Student: The target is a SPOR domain-containing protein from unclassified Chloroflexota: MDSQANPPDPNAPPPLNGYYVQVAAVSKREDAEALVAALKKKQYAAFATNTPADRLFHVQVGPFADIKDAEGTRAKLVSDGYNPILKK

The starting minibinder is: MSEEERKYLRRFGRKMVKVAEDFLRKRGYNPSDVAEFSPEYSQFYLPESSRPKPIVVMFGRVKRTGSVLTSNVQILIGDELTTFSVRLELN

Folding the sequences together gives this model.
Amino acid sequence: MDSQANPPDPNAPPPLNGYYVQVAAVSKREDAEALVAALKKKQYAAFATNTPADRLFHVQVGPFADIKDAEGTRAKLVSDGYNPILKK
Amino acid sequence: MSEEERKYLRRFGRKMVKVAEDFLRKRGYNPSDVAEFSPEYSQFYLPESSRPKPIVVMFGRVKRTGSVLTSNVQILIGDELTTFSVRLELN
């Protein structure tokens, strides 16, 4: 059982409970996809999801089952020039 | 939140928006007059038909230390990320 920061498996089933590290929320799909691509180049497990409630594309990294993994990833994102927010 | 606190948060938000707008205009873009400031996320509206590259503007949370407000403005154009530190002295 790993207790260190491991990136999530992009092919894993959706988590029942989990943490995400949100990098941005934007109104245009092309913008979200560009940020996802930039994050993937840095080996982050990034994805964009559209939220009907606010009609935005949320660019997130995760999911993480362990908050320590999410916090580690958030710290790495900060060192790479991003300003991410931890989300549950 | 007090009226004074709302006033200086609006002032700081406008400063951060101006940083992003100035940068985008120098790059040949015509940024929207609408910008959202949020501690959880940010977005910056630009006309879709006028953009040859994707653009993401990200505003950081405003942090207060004594009389100084600080935050970041991060701008992605295509695959290039630029980061500005922004501060405001409240005195």
């Amino acid at each position: 059982m790993d207790s260190q920061a491991n990136p999530p498996d992009p092919n894993a089933p959706p988590p029942l409970n989990g943490y995400y590290v949100q990098v941005a929320a934007v109104s245009k799909r092309e913008d979200a996809e560009a940020l996802v691509a930039a994050l993937k180049k840095k080996q982050y497990a990034a994805f964009a999801t559209n939220t009907p409630a606010d009609r935005l594309f949320h660019v997130q990294v995760g999911p993480f089952a362990d908050i320590k993994d999410a916090e580690g990833t958030r710290a790495k994102l900060v060192s790479d020039g991003y300003n991410p927010i931890l989300k549950k | 939140m007090s009226e004074e606190e709302r006033k200086y948060l609006r002032r700081f938000g406008r400063k951060m928006v101006k940083v992003a707008e100035d940068f985008l205009r120098k790059r040949g873009y015509n940024p929207s007059d609408v910008a959202e400031f949020s501690p959880e996320y940010s977005q910056f509206y630009l006309p879709e038909s006028s953009r040859p590259k994707p653009i993401v503007v990200m505003f950081g949370r405003v942090k207060r230390t004594g009389s100084v407000l600080t935050s970041n403005v991060q701008i992605l154009i295509g695959d290039e990320l630029t980061t500005f530190s922004v501060r405001l002295e409240l005195n």

All structures and binding effects here are computed from modelled interfaces, not measured.

The first candidate carries Y41S and E48F. In the binder's loop, Y41 rests against target A25 and L56, and E48 against target K28. Does this improve, impair or maintain binding?

Tutor: It is predicted to impair binding severely. No reliable bound arrangement emerges. Serine may lose the tyrosine's packing, but either mutation could be responsible.

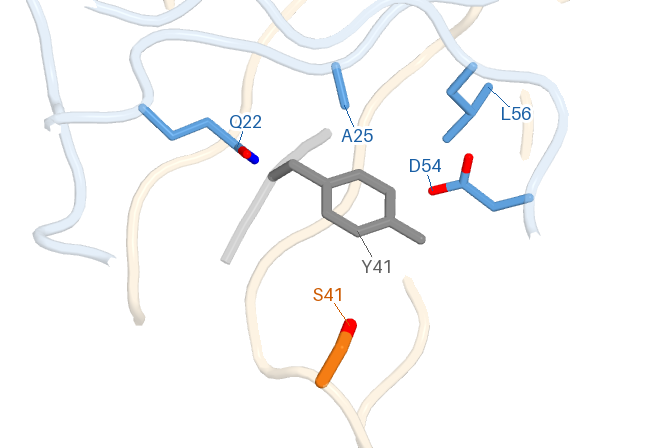
Y41S near target A25 and L56, with the old side chain gray, the new one orange and target residues blue. Each close-up shows one of several predicted models, with close polar atoms joined by dashes; the text follows the consensus of the predictions, so the two can differ.

Student: How do E40Y and Y41R change binding? Binder loop residue E40 grazes target I85, while Y41 meets target A25 and L56.

Tutor: They sharply erode predicted binding. Y40 finds no lasting partner, and R41 only brushes target N83. Lost aromatic packing at position 41 may contribute.

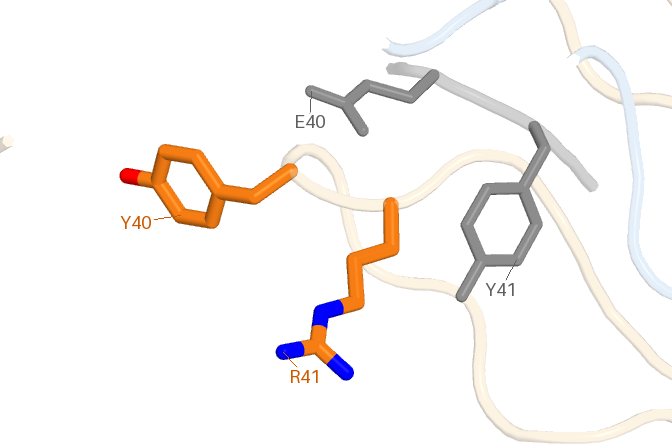
E40Y and Y41R, with no target residue close enough to draw.

Student: Suppose we introduce P54K, where a loop proline lies against target D31 and A34. What happens?

Tutor: Binding is expected to weaken greatly, and the binder's placement becomes uncertain. Proline's compact, rigid ring may matter more than a positive charge near target D31.

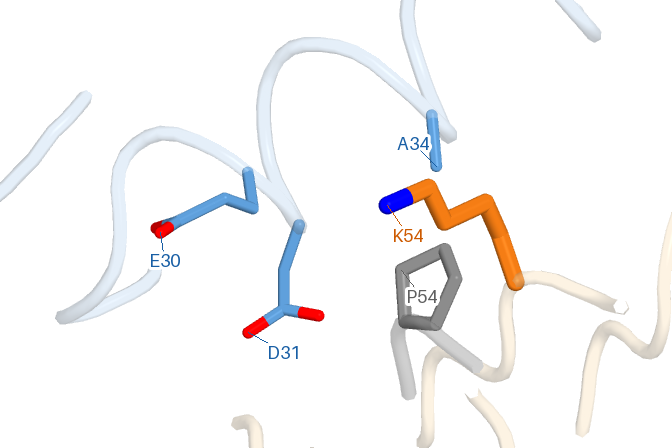
P54K beside target E30, D31 and A34.

Student: Does G60Y help, hurt or maintain binding? This loop glycine just reaches target N83.

Tutor: It likely hurts badly, with no dependable complex predicted. Tyrosine may be too bulky, or disfavor a backbone shape that glycine allows.

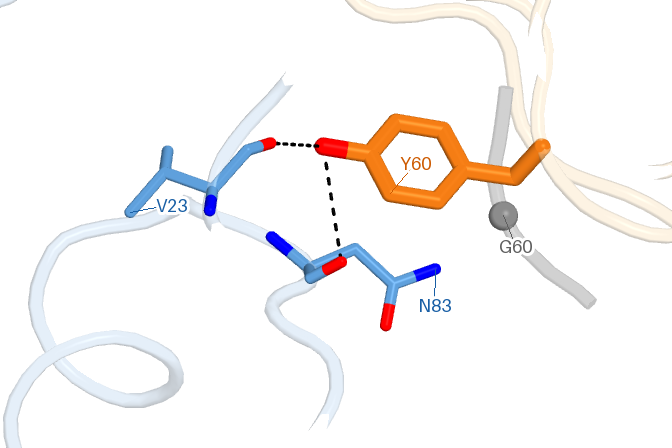
G60Y near target V23 and N83.

Student: What do Y41G and F59I do? Y41 covers target A25 and L56, and F59, on the binder's first strand, skims target N83.

Tutor: They erode predicted binding heavily, leaving the new contacts unclear. Three candidates replacing Y41 now fare poorly, which suggests its ring matters, though none changes it alone.

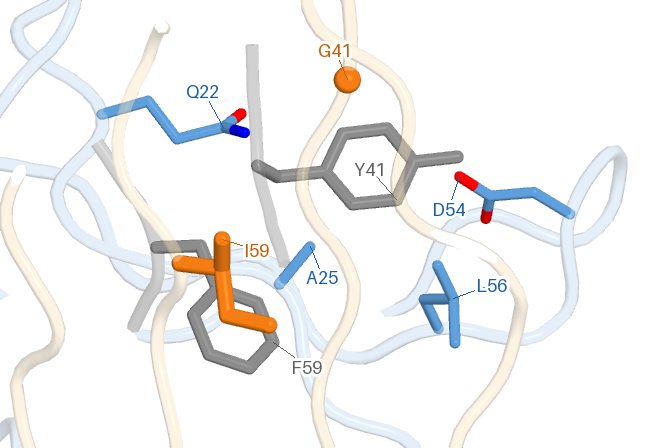
Y41G and F59I, with target Q22, A25, D54 and L56.

Student: Suppose R61E and L76F go in. Loop residue R61 lightly touches target N83 and I85, and L76, on the third strand, sits against target helix residues A34 and L35.

Tutor: Predicted binding weakens drastically, without a settled pose. The ring may crowd the helix, or the reversed charge may be unfavorable.

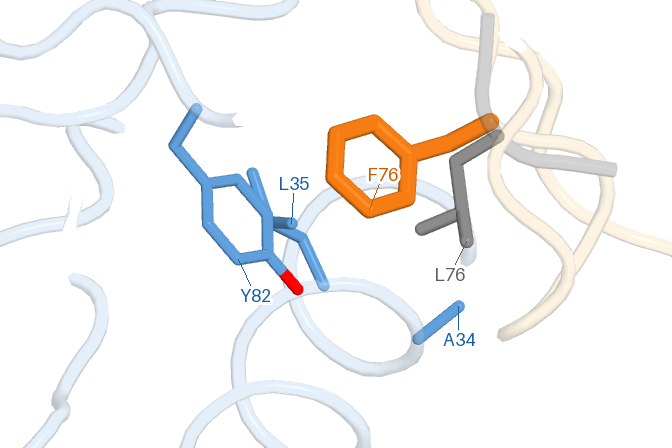
L76F by target A34, L35 and Y82.

Student: What is your estimate for Q74R with L76N? On that strand, Q74 hydrogen-bonds to the target's G81 backbone and leans on its G81 and Y82, while L76 meets its A34 and L35.

Tutor: A large impairment is predicted, and no trustworthy interface forms. Arginine could disrupt the hydrogen bond, and polar asparagine may suit the nonpolar patch poorly.

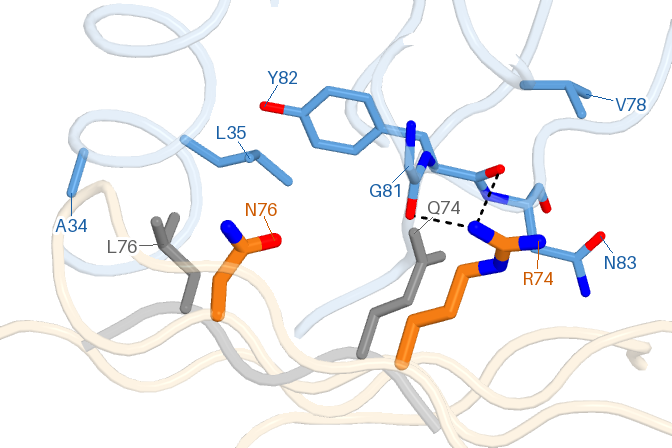
Q74R and L76N with target A34, L35, G81 and Y82.

Student: How do the loop mutations N30D and R51E affect binding? N30 has no stable target contact, while R51 forms a salt bridge with target D31, near the like-charged target K28.

Tutor: They greatly erode modelled binding, leaving the pose unresolved. Glutamate could repel target D31, although N30D may also contribute.

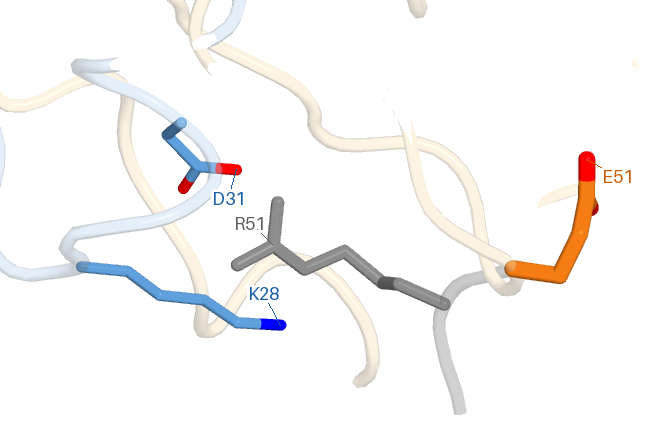
R51E near target K28 and D31.

Student: Suppose L76R alone replaces the leucine facing target A34 and L35.

Tutor: Binding is expected to be far weaker, with no clear docking position. Burying a charge against those nonpolar side chains is probably costly.

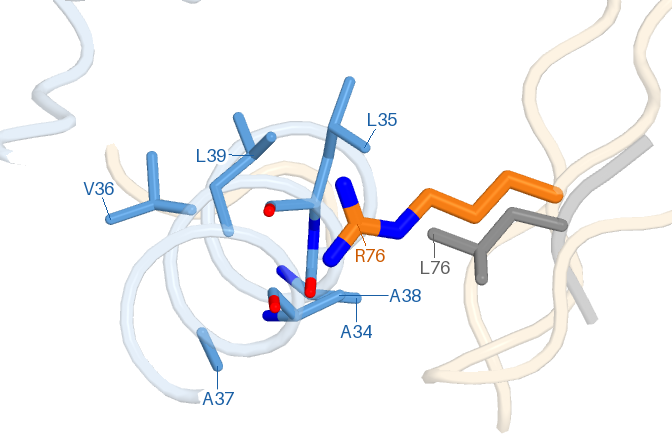
L76R beside target A34, L35 and A38.

Student: Do Q74N and D79E improve, impair or maintain binding? Q74 contacts target G81 and Y82, and loop residue D79 forms a salt bridge with target K41.

Tutor: They improve predicted binding, so this candidate replaces the start as the running best. N74 keeps the hydrogen bond to target G81 and the packing against target Y82, while E79 only grazes target K41. Binder R61 now meets target V78, and binder N72 meets target G81, though binder L81 leaves target Y82. The shorter amide may let its neighbors settle closer, but neither mutation can be credited alone.

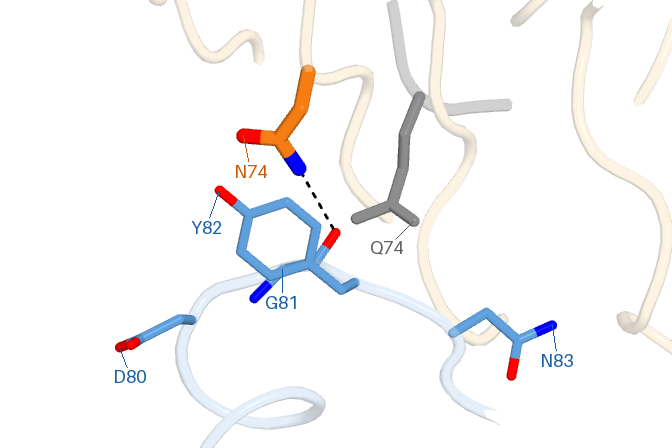
Q74N with target D80, G81, Y82 and N83.

Student: On that background, what does R61K do? Besides touching target V78, R61 hydrogen-bonds to target N83, pairs backbone to backbone with target Y82, and lies near the positive target R74.

Tutor: It boosts predicted binding and joins Q74N and D79E in the running best. K61 keeps the V78 contact and the backbone bond, remains near target R74, and now rests against target N83 without hydrogen-bonding. Binder N74 gains a hydrogen bond to the target's D80 backbone. With the charge unchanged, the slimmer lysine may simply fit better.

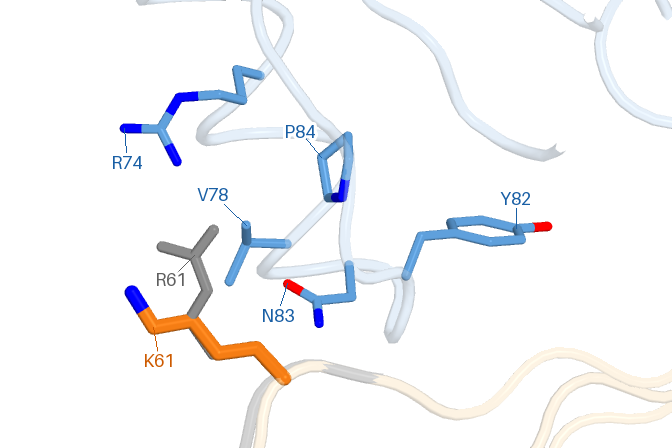
R61K among target R74, V78, Y82 and N83.

Student: Suppose we add E79I. In the running best, E79 forms a salt bridge with target K41.

Tutor: Predicted binding weakens sharply, and the complex becomes ill-defined. Isoleucine cannot pair with lysine's charge, which plausibly explains the loss.

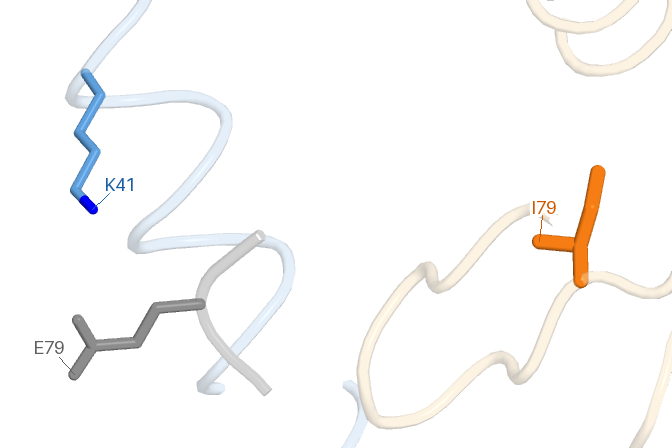
E79I next to target K41.

Student: What is your estimate for R51D, replacing the arginine paired with target D31?

Tutor: Severe impairment is predicted, with no reliable placement. This time position 51 changes alone, supporting the idea that target D31 favors a positive partner.

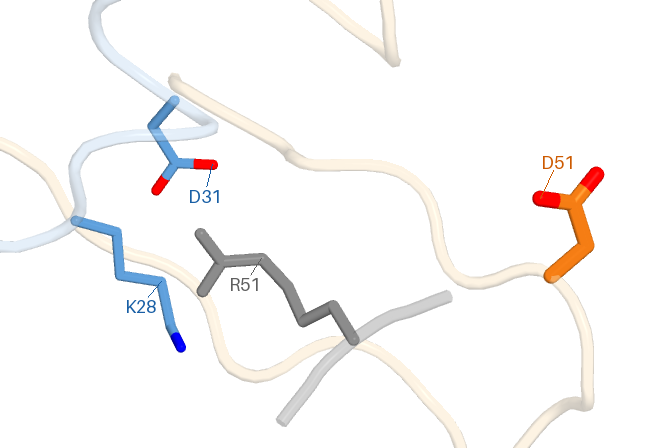
R51D near target K28 and D31.

Student: How does V56H change binding? This first-strand valine nestles against target D31 and L35.

Tutor: It strongly erodes computed binding, and its contacts are uncertain. Histidine is probably too large or polar for a spot that suits valine.

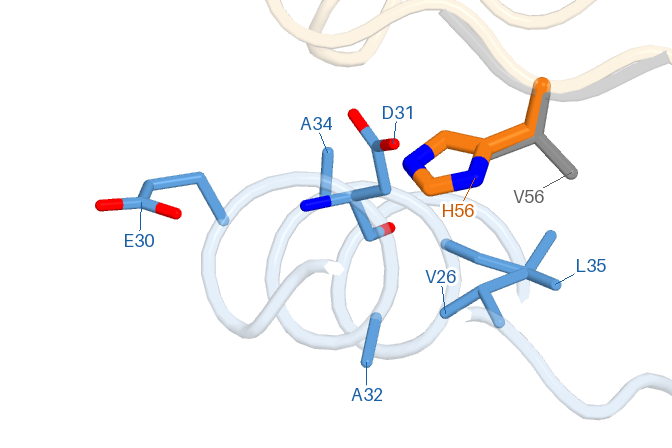
V56H with target V26, D31 and L35.

Student: Suppose L76M goes in opposite target A34 and L35. What happens?

Tutor: Binding is expected to weaken greatly. The binder shifts, and M76 retains only target L35. Binder V56, N74 and L81 gain contacts with target V26, N83 and G81, respectively. However, binder M58 loses target L35, and binder K61 loses target V78 and its backbone bond to target Y82. Leucine's branched shape seems to matter beyond being nonpolar.

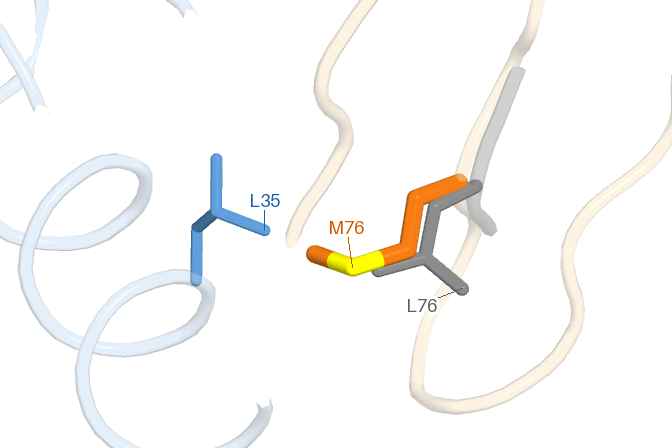
L76M beside target L35.

Student: Do E48Q and L76W help, hurt or maintain binding? E48 now only skims target S27 and K28, while L76 still meets target A34 and L35.

Tutor: They are predicted to hurt badly, with no convincing bound arrangement. Tryptophan may overfill the space, though its effect cannot be separated from that of E48Q.

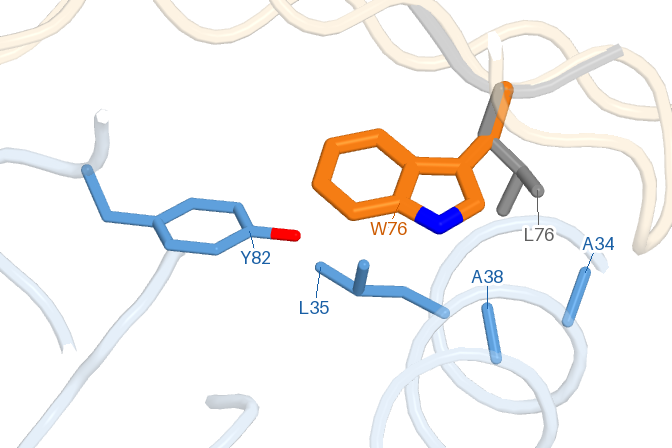
L76W by target A34, L35, A38 and Y82.

Student: What do R51N and L76F do? R51 pairs with target D31, and L76 lies against target A34 and L35.

Tutor: They erode predicted binding heavily, and the pose is undetermined. Lost charge pairing, a crowding ring or both could explain it.

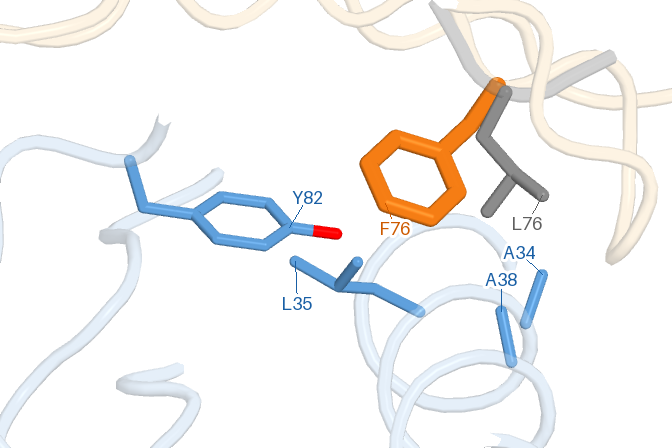
L76F by target A34, L35, A38 and Y82.

Student: Which design is best overall?

Tutor: The one carrying R61K, Q74N and D79E, which has a confidently modelled interface and far better predicted binding than the start: MSEEERKYLRRFGRKMVKVAEDFLRKRGYNPSDVAEFSPEYSQFYLPESSRPKPIVVMFGKVKRTGSVLTSNVNILIGEELTTFSVRLELN

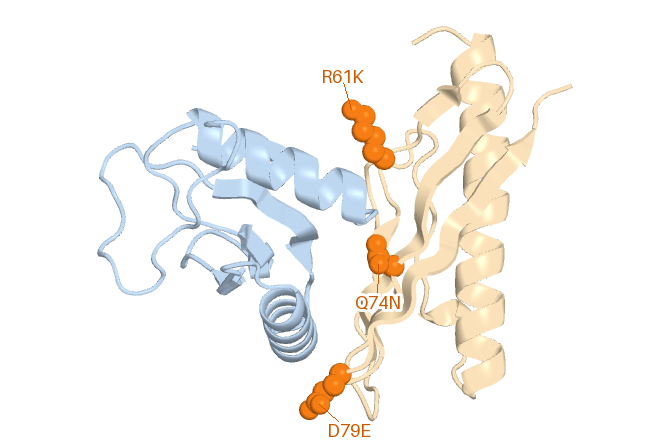
The final complex, with the target pale blue, the binder pale orange and the R61K, Q74N and D79E side chains as orange spheres.

Student: What does this target want from a binder?

Tutor: The predictions favor a closely fitted nonpolar center, with binder P54, V56, M58 and L76 covering the target's surface around D31, A34, L35 and Y82. Leucine is preferred at 76, even over methionine.

Around that center they favor complementary charges: binder R51 for target D31, and an acidic residue at 79 for target K41. Hydrogen bonds involving backbone atoms link binder S49 to target K28, I55 to target D31, K61 to target Y82, and N74 to target D80 and G81. Lysine is favored over arginine at 61, and the short amide at 74 is favored at least alongside E79.

The predictions argue against an acid at binder position 51, lysine at 54, histidine at 56, tyrosine at 60, arginine at 76 and isoleucine at 79. Keeping Y41 and avoiding aromatic rings at 76 also look prudent, though that evidence comes only from paired mutations.